# A minibinder against a colicin D immunity protein domain

The binder covered a largely helical surface and an adjoining loop on a colicin D immunity protein domain-containing protein from Acetobacteraceae. Exposed hydrophobic side chains lay there among several aspartates.

Target sequence: MSEDPLALSPFVTLIRDFLAGRIDADAFERGYLRASREDGQHRPRAVFLVLDTLFADVDAYCPDPALRGPDDLDAAALREAAARAAARLEALGLYQ

Starting binder: LKAIKEILKLIRGIRELSPEARREAYIKIYELARKHGIVSEEFYKETVSLLYQGLPVLIKPLKNKLRIMKLKAEAEAKKKKGHNQ

Predicted complex (target, then binder):
Amino acid sequence: MSEDPLALSPFVTLIRDFLAGRIDADAFERGYLRASREDGQHRPRAVFLVLDTLFADVDAYCPDPALRGPDDLDAAALREAAARAAARLEALGLYQ
Amino acid sequence: LKAIKEILKLIRGIRELSPEARREAYIKIYELARKHGIVSEEFYKETVSLLYQGLPVLIKPLKNKLRIMKLKAEAEAKKKKGHNQ
Repeated sequence: MSEDPLALSPFVTLIRDFLAGRIDADAFERGYLRASREDGQHRPRAVFLVLDTLFADVDAYCPDPALRGPDDLDAAALREAAARAAARLEALGLYQ
Repeated sequence: LKAIKEILKLIRGIRELSPEARREAYIKIYELARKHGIVSEEFYKETVSLLYQGLPVLIKPLKNKLRIMKLKAEAEAKKKKGHNQ
């Protein structure tokens, strides 16, 4: 039986590892962007929007305080964004 | 400097847009960057092609380039104001 019918395992694994502290924000960013570029899966809009929202949050992650603007995320804010994505996927039955 | 600030202002609101509205905003942002010589014509065409294909496009590299350009321009203007040697 498939445990990943929407091919979400790369994203869920990254989110789970980041929230558990197994990877840092820089590693999360690299993995998320790679998973997004390799992704060819078409998904229901509710699921797509979770992943797209987190992609935009990852793209706003700026670890350098000298370059970080008012709309950018530091590592703590990115963790909060990942937690929100996890909660939305859980509500859809697709996380944990 | 004015163009840099204009483009950065456009970038500020894009995270909260729908994916479709964000695509349109990215096209405008990259068109302005091309117009002002910040990105090449070839890069602009490739980026717009990816956007119409629905493929992921990053704004952060352009945003960071613009911020560095802004900081350098502001530092240079400050040196001209503050130096009398």

Every verdict on binding, like every structure, came from computation rather than measurement. Each trial mutated the best binder so far, called the parent.

## Helix 4 and the target loop

For predicted binding, L71K was about neutral. The leucine, in binder helix 4, had only grazed target A66. Lysine hydrogen-bonded to that residue's backbone without evident benefit, and the parent was kept.

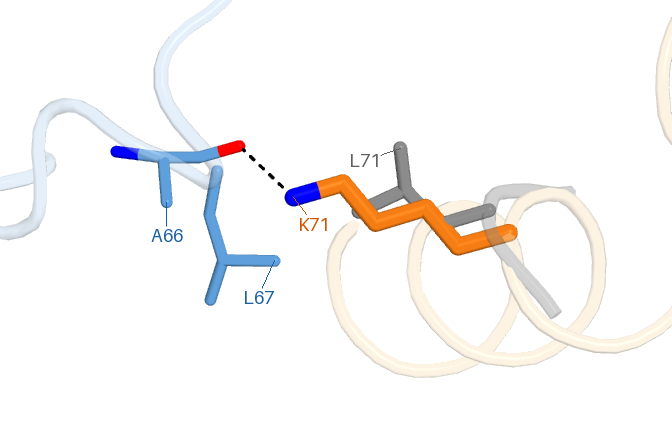
L71K beside target A66 and L67, with the old side chain gray, the new one orange and target residues blue. The close-ups each come from a single predicted structure, whose polar contacts are dashed; the discussion ignores those that don't recur across predictions.

The K63M variant was predicted to associate far less readily than the parent. The lysine in helix 4 had formed a salt bridge with target D72, which methionine scarcely reached. Methionine is similar in length but uncharged, so the charge was probably what mattered.

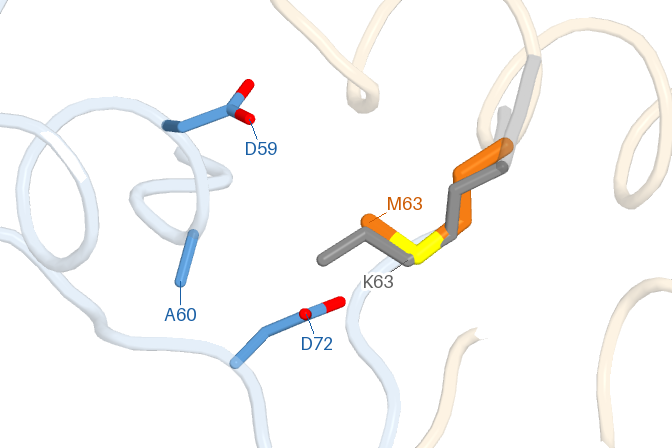
K63M with target D59, A60 and D72.

## Outlying positions

The next trial introduced L10K/H83K, with essentially no change in computed binding. Neither position, in helix 1 and the binder's tail respectively, made steady target contact before or after. Binder I68 lost its packing against target L67, and the pair was not retained.

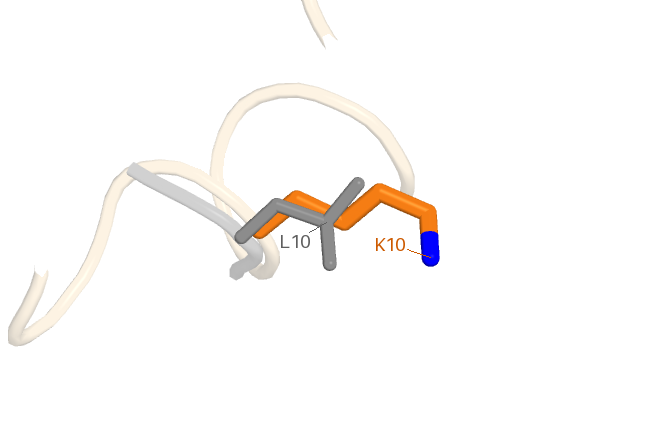
L10K, with no target residue near enough to draw.

## The aspartates and the hydrophobic patch

With R15I/R22N, much predicted affinity was lost. Binder R15, in a loop, had paired with target D57, packed against A56 and A60, and hydrogen-bonded to the D71 backbone. Binder R22, in helix 2, had paired with target D52. Removing both charges plausibly explained the decline, but the variant had no reliable pose to inspect.

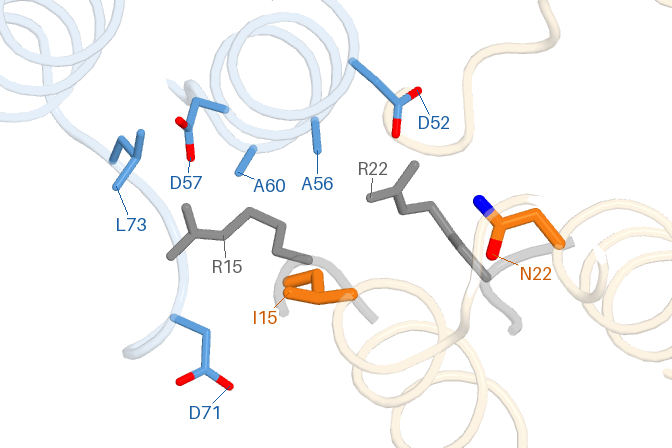
R15I/R22N with target D52, A56, D57 and D71.

In the R15T/I59T variant, the modelled interaction was greatly weakened. The short threonine at 15 kept none of the arginine's contacts. The other, also in a loop, preserved its backbone hydrogen bond to target D59 and added another bond, while binder P56 gained packing against target R37. Losing the arginine seemed the likelier cause, though it was not isolated.

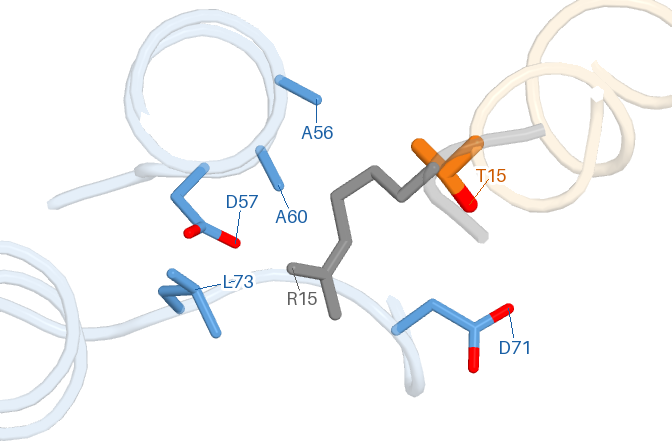
R15T with target A56, D57, A60 and D71.

As for predicted binding, P56G was detrimental. The loop proline had rested against target S36 and F55, whereas glycine barely met F55. Binder G13 gained a backbone hydrogen bond to target D71, but I68 lost its packing on target L67. The proline ring probably supplied both nonpolar surface and rigidity.

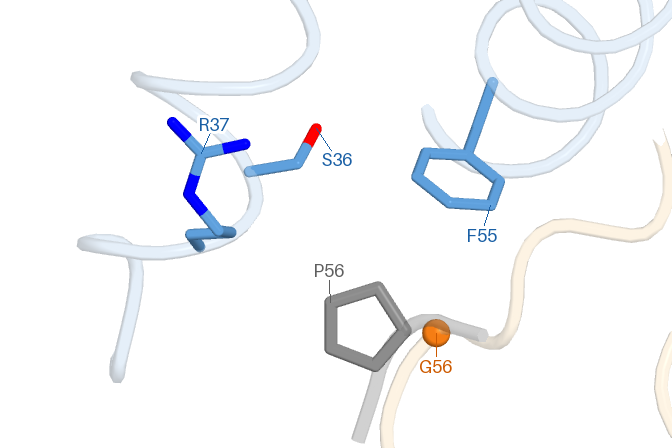
P56G with target S36, R37 and F55.

## Around target D71 and D72

The K63Y variant was expected to bind far less readily than the parent. Tyrosine lay against target D72 but could not replace the salt bridge, and binder R67 and I68 stopped packing against target L67. As with methionine, a neutral side chain appeared ill-suited to this carboxylate.

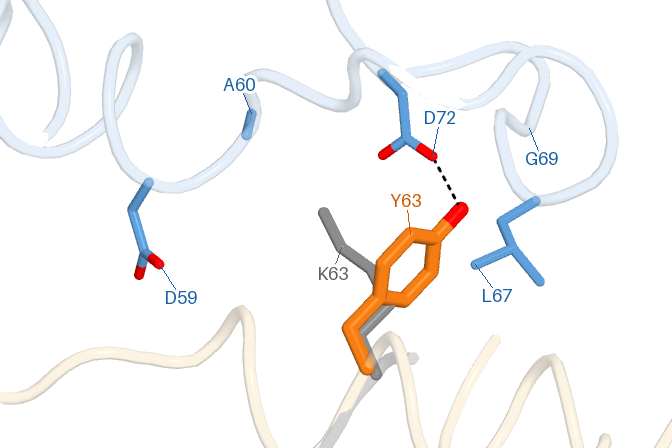
K63Y with target A60, L67 and D72.

The next mutation, E16H, improved computed binding. The loop glutamate had made no steady contact, whereas histidine hydrogen-bonded to target D71. Neighbouring binder R15 gained a salt bridge with D71 and packing against target D71 and L73. Removing a negative charge near the aspartate may also have helped. This variant became the parent.

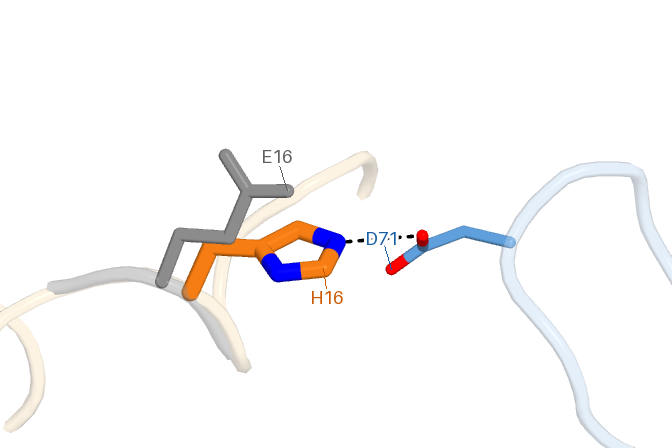
E16H with target D71.

## Contacts on either side of target D59

With L58Y/R67Q, predicted affinity was neither gained nor lost appreciably. In the binder loop, tyrosine kept leucine's packing against target L33 and F55 but not D59. In helix 4, glutamine still lay against target L67 but gave up arginine's hydrogen bond to its backbone and the salt bridge with D72. Binder K63 took up that backbone bond and R22 gained packing on target A56, perhaps compensating. The parent stayed.

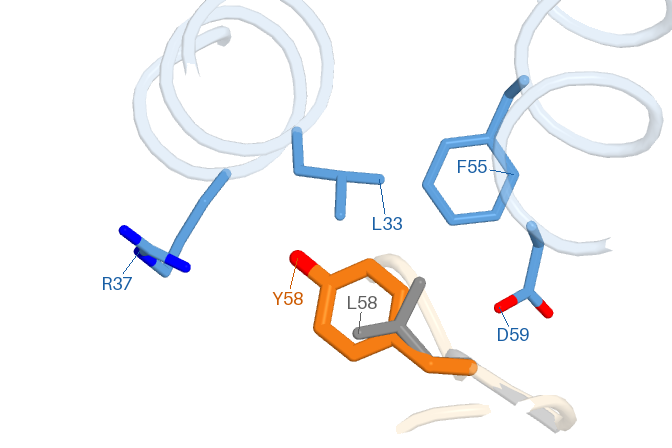
L58Y with target L33, R37, F55 and D59.

In the L58I/K60Q/K63R variant, the modelled interaction was strengthened. Isoleucine preserved leucine's contacts. Glutamine, in helix 4, replaced a salt bridge to target E29 with a hydrogen bond and lost a bond to the V58 backbone. Arginine kept the salt bridge with target D72, adding packing on A60 and D72 and a bond to the D59 backbone. Binder Y26 also bonded to target D59, and R22 packed against A56. No one mutation could be credited, and all three were carried forward.

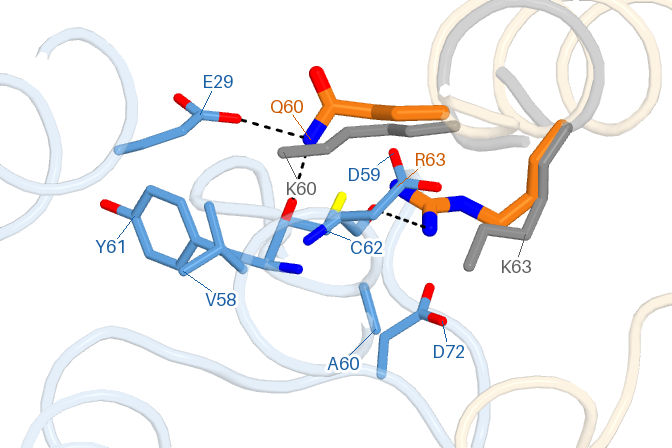
K60Q/K63R with target E29, D59, A60, Y61 and D72.

In terms of predicted binding, H16E/Q60K/R67K was strongly detrimental. K60 recovered its salt bridge with target E29, and K67 kept arginine's contacts. E16, however, lost the bond to target D71, which gained a salt bridge with binder R12 but lost the one with R15. R15 also left target L73, and R22 left A56. Undoing the earlier gain at 16 probably contributed.

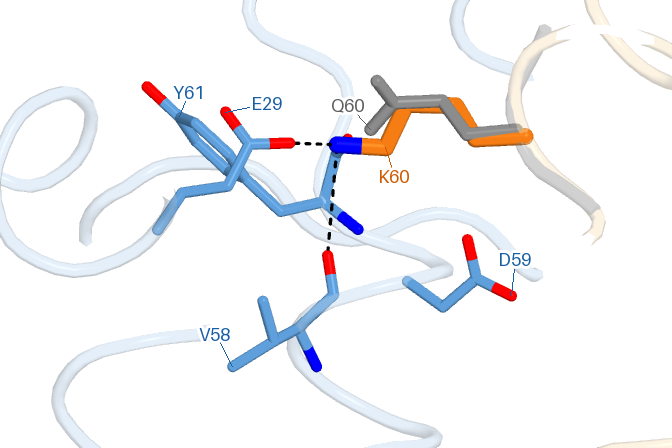
Q60K with target E29, V58, D59 and Y61.

## Helix 2 and its flanking contacts

The R22A variant was predicted to associate much less readily than the parent. Alanine lost both the salt bridge with target D52 and the packing against A56. Binder P19 lost contact with target D52, and Y26 its bond to D59, suggesting that the arginine helped seat helix 2 as a whole.

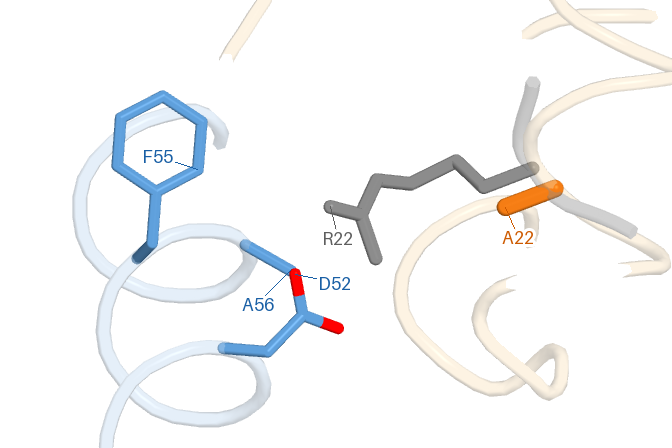
R22A with target D52, F55 and A56.

The binder next received E20Q/R22M/I58N, and computed binding declined sharply. The mutations removed the charges that helix 2 had paired with target R45 and D52, and put a polar side chain where isoleucine had covered target L33 and F55. No dependable pose emerged, so their effects could not be separated.

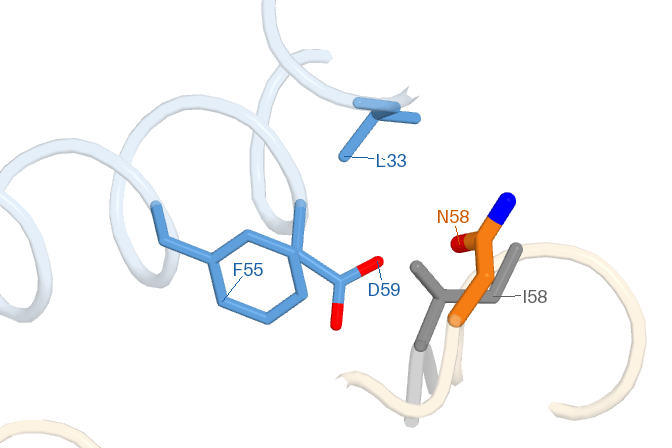
I58N, laid onto the parent's pose, with target L33, F55 and D59.

With I14W/R63K, predicted affinity fell. Loop position 14 made no steady contact as either residue. Lysine kept the salt bridge with target D72 but lost arginine's other contacts. Binder Q60 and N64 gained contacts with target D72 and L67 respectively, while R15's salt bridge and H16's hydrogen bond to target D71 disappeared, as did R22's packing on A56. The bulky tryptophan may have disturbed its loop.

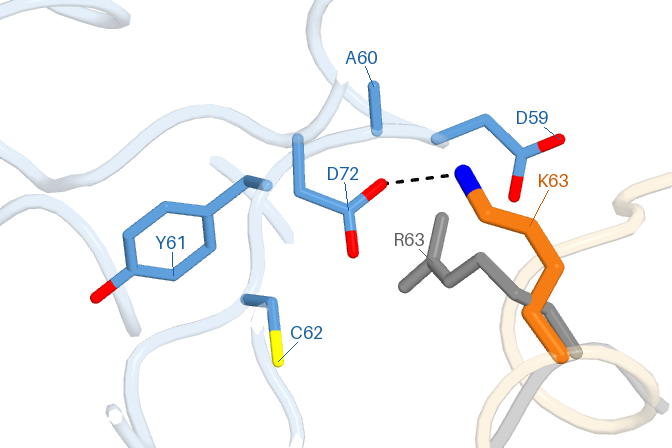
R63K with target D59, A60, Y61 and D72.

In the R15K/R22M variant, the modelled interaction was severely weakened, and the pose was uncertain. Lysine retained the charge that had faced target D57 and D71, though with fewer hydrogen-bond donors than arginine. Methionine could form no salt bridge with target D52. Given the alanine result, the change at 22 might have sufficed, leaving lysine's effect unknown.

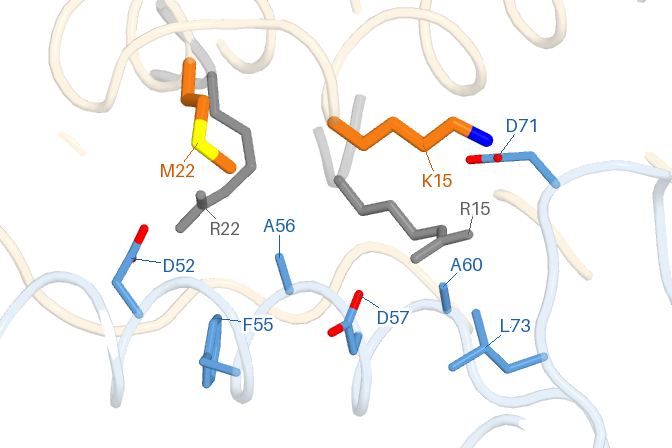
R15K/R22M, laid onto the parent's pose, with target D52, A56, D57 and D71.

## Helix 4 against target L67

As far as predicted binding went, R63K/R67V was beneficial. Valine kept only the packing against target L67, a suitable nonpolar partner. Lysine gave up arginine's contacts with target D59 and A60, but held the D72 salt bridge and bonded to the L67 backbone. Binder Q60 exchanged its bond to target E29 for bonds to the D59 and A60 backbones and packing on A60. Both mutations passed into the new parent. Their success together hinted that tryptophan had been the problem in I14W/R63K.

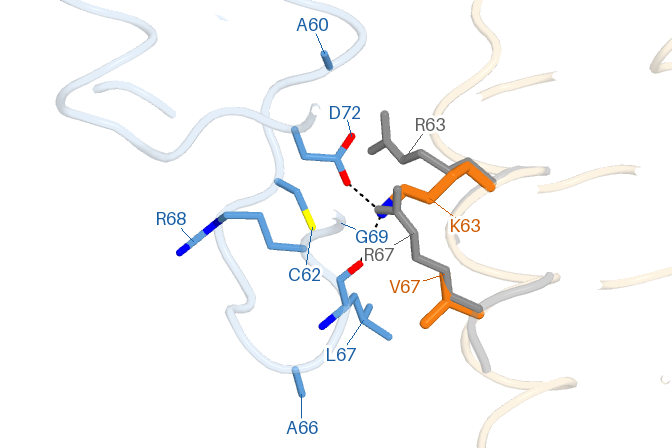
R63K/R67V with target A60, A66, L67 and D72.

The V67H variant was expected to bind less readily than the parent. Histidine still packed against target L67, but binder Y26 lost its bond to target D59, and Q60 its bonds to the D59 and A60 backbones. The local contact did not explain these distant losses, and valine stayed.

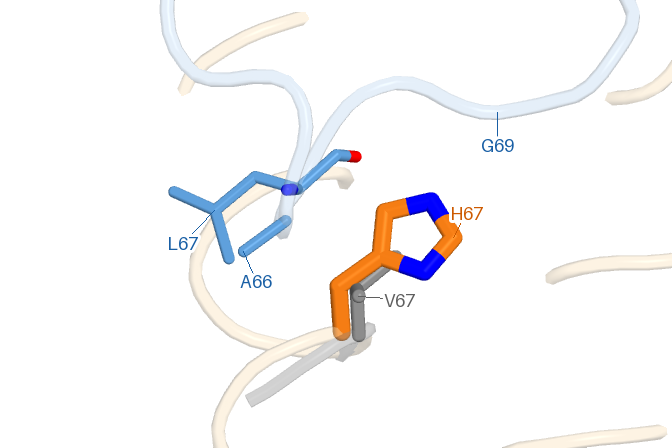
V67H with target A66, L67 and G69.

## What the target wanted

The best design carried E16H/L58I/K60Q/R67V, with lysine restored at 63. It was predicted to bind far better than the starting binder, through a confidently modelled interface.

Final binder: LKAIKEILKLIRGIRHLSPEARREAYIKIYELARKHGIVSEEFYKETVSLLYQGLPVIIQPLKNKLVIMKLKAEAEAKKKKGHNQ

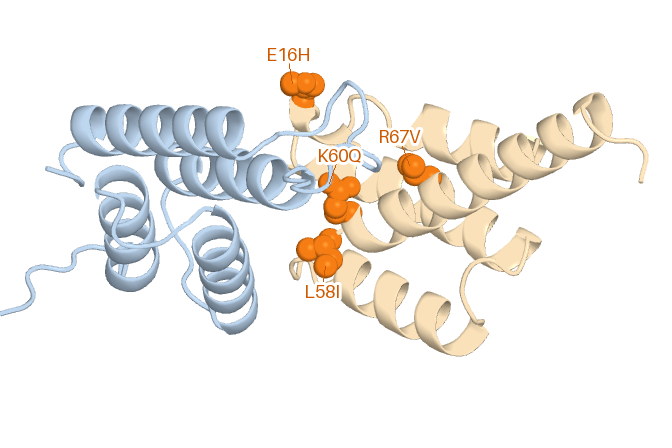
The final complex, with the target pale blue, the binder pale orange and side chains that differ from the start as orange spheres.

The predictions favored positive charges facing the target's aspartates: binder R22 at D52, lysine or arginine at 63 against D72, and R15 at D57 and D71, although R15 was never changed alone. Beside it, histidine at 16 was preferred to glutamate.

The favored design also covered the target's hydrophobic residues, with binder P19 on F48 and L49, P56 on F55, I58 on L33 and F55, and V67 and I68 on L67. Binder Y26, I59 and Q60 hydrogen-bonded around target D59, and E20 paired with target R45, though these contributions were not isolated.

The predictions argued against neutral side chains at 22 or 63, an acid at 16, glycine at 56 and histidine in place of V67, and less certainly against short residues at 15 or bulk at 14.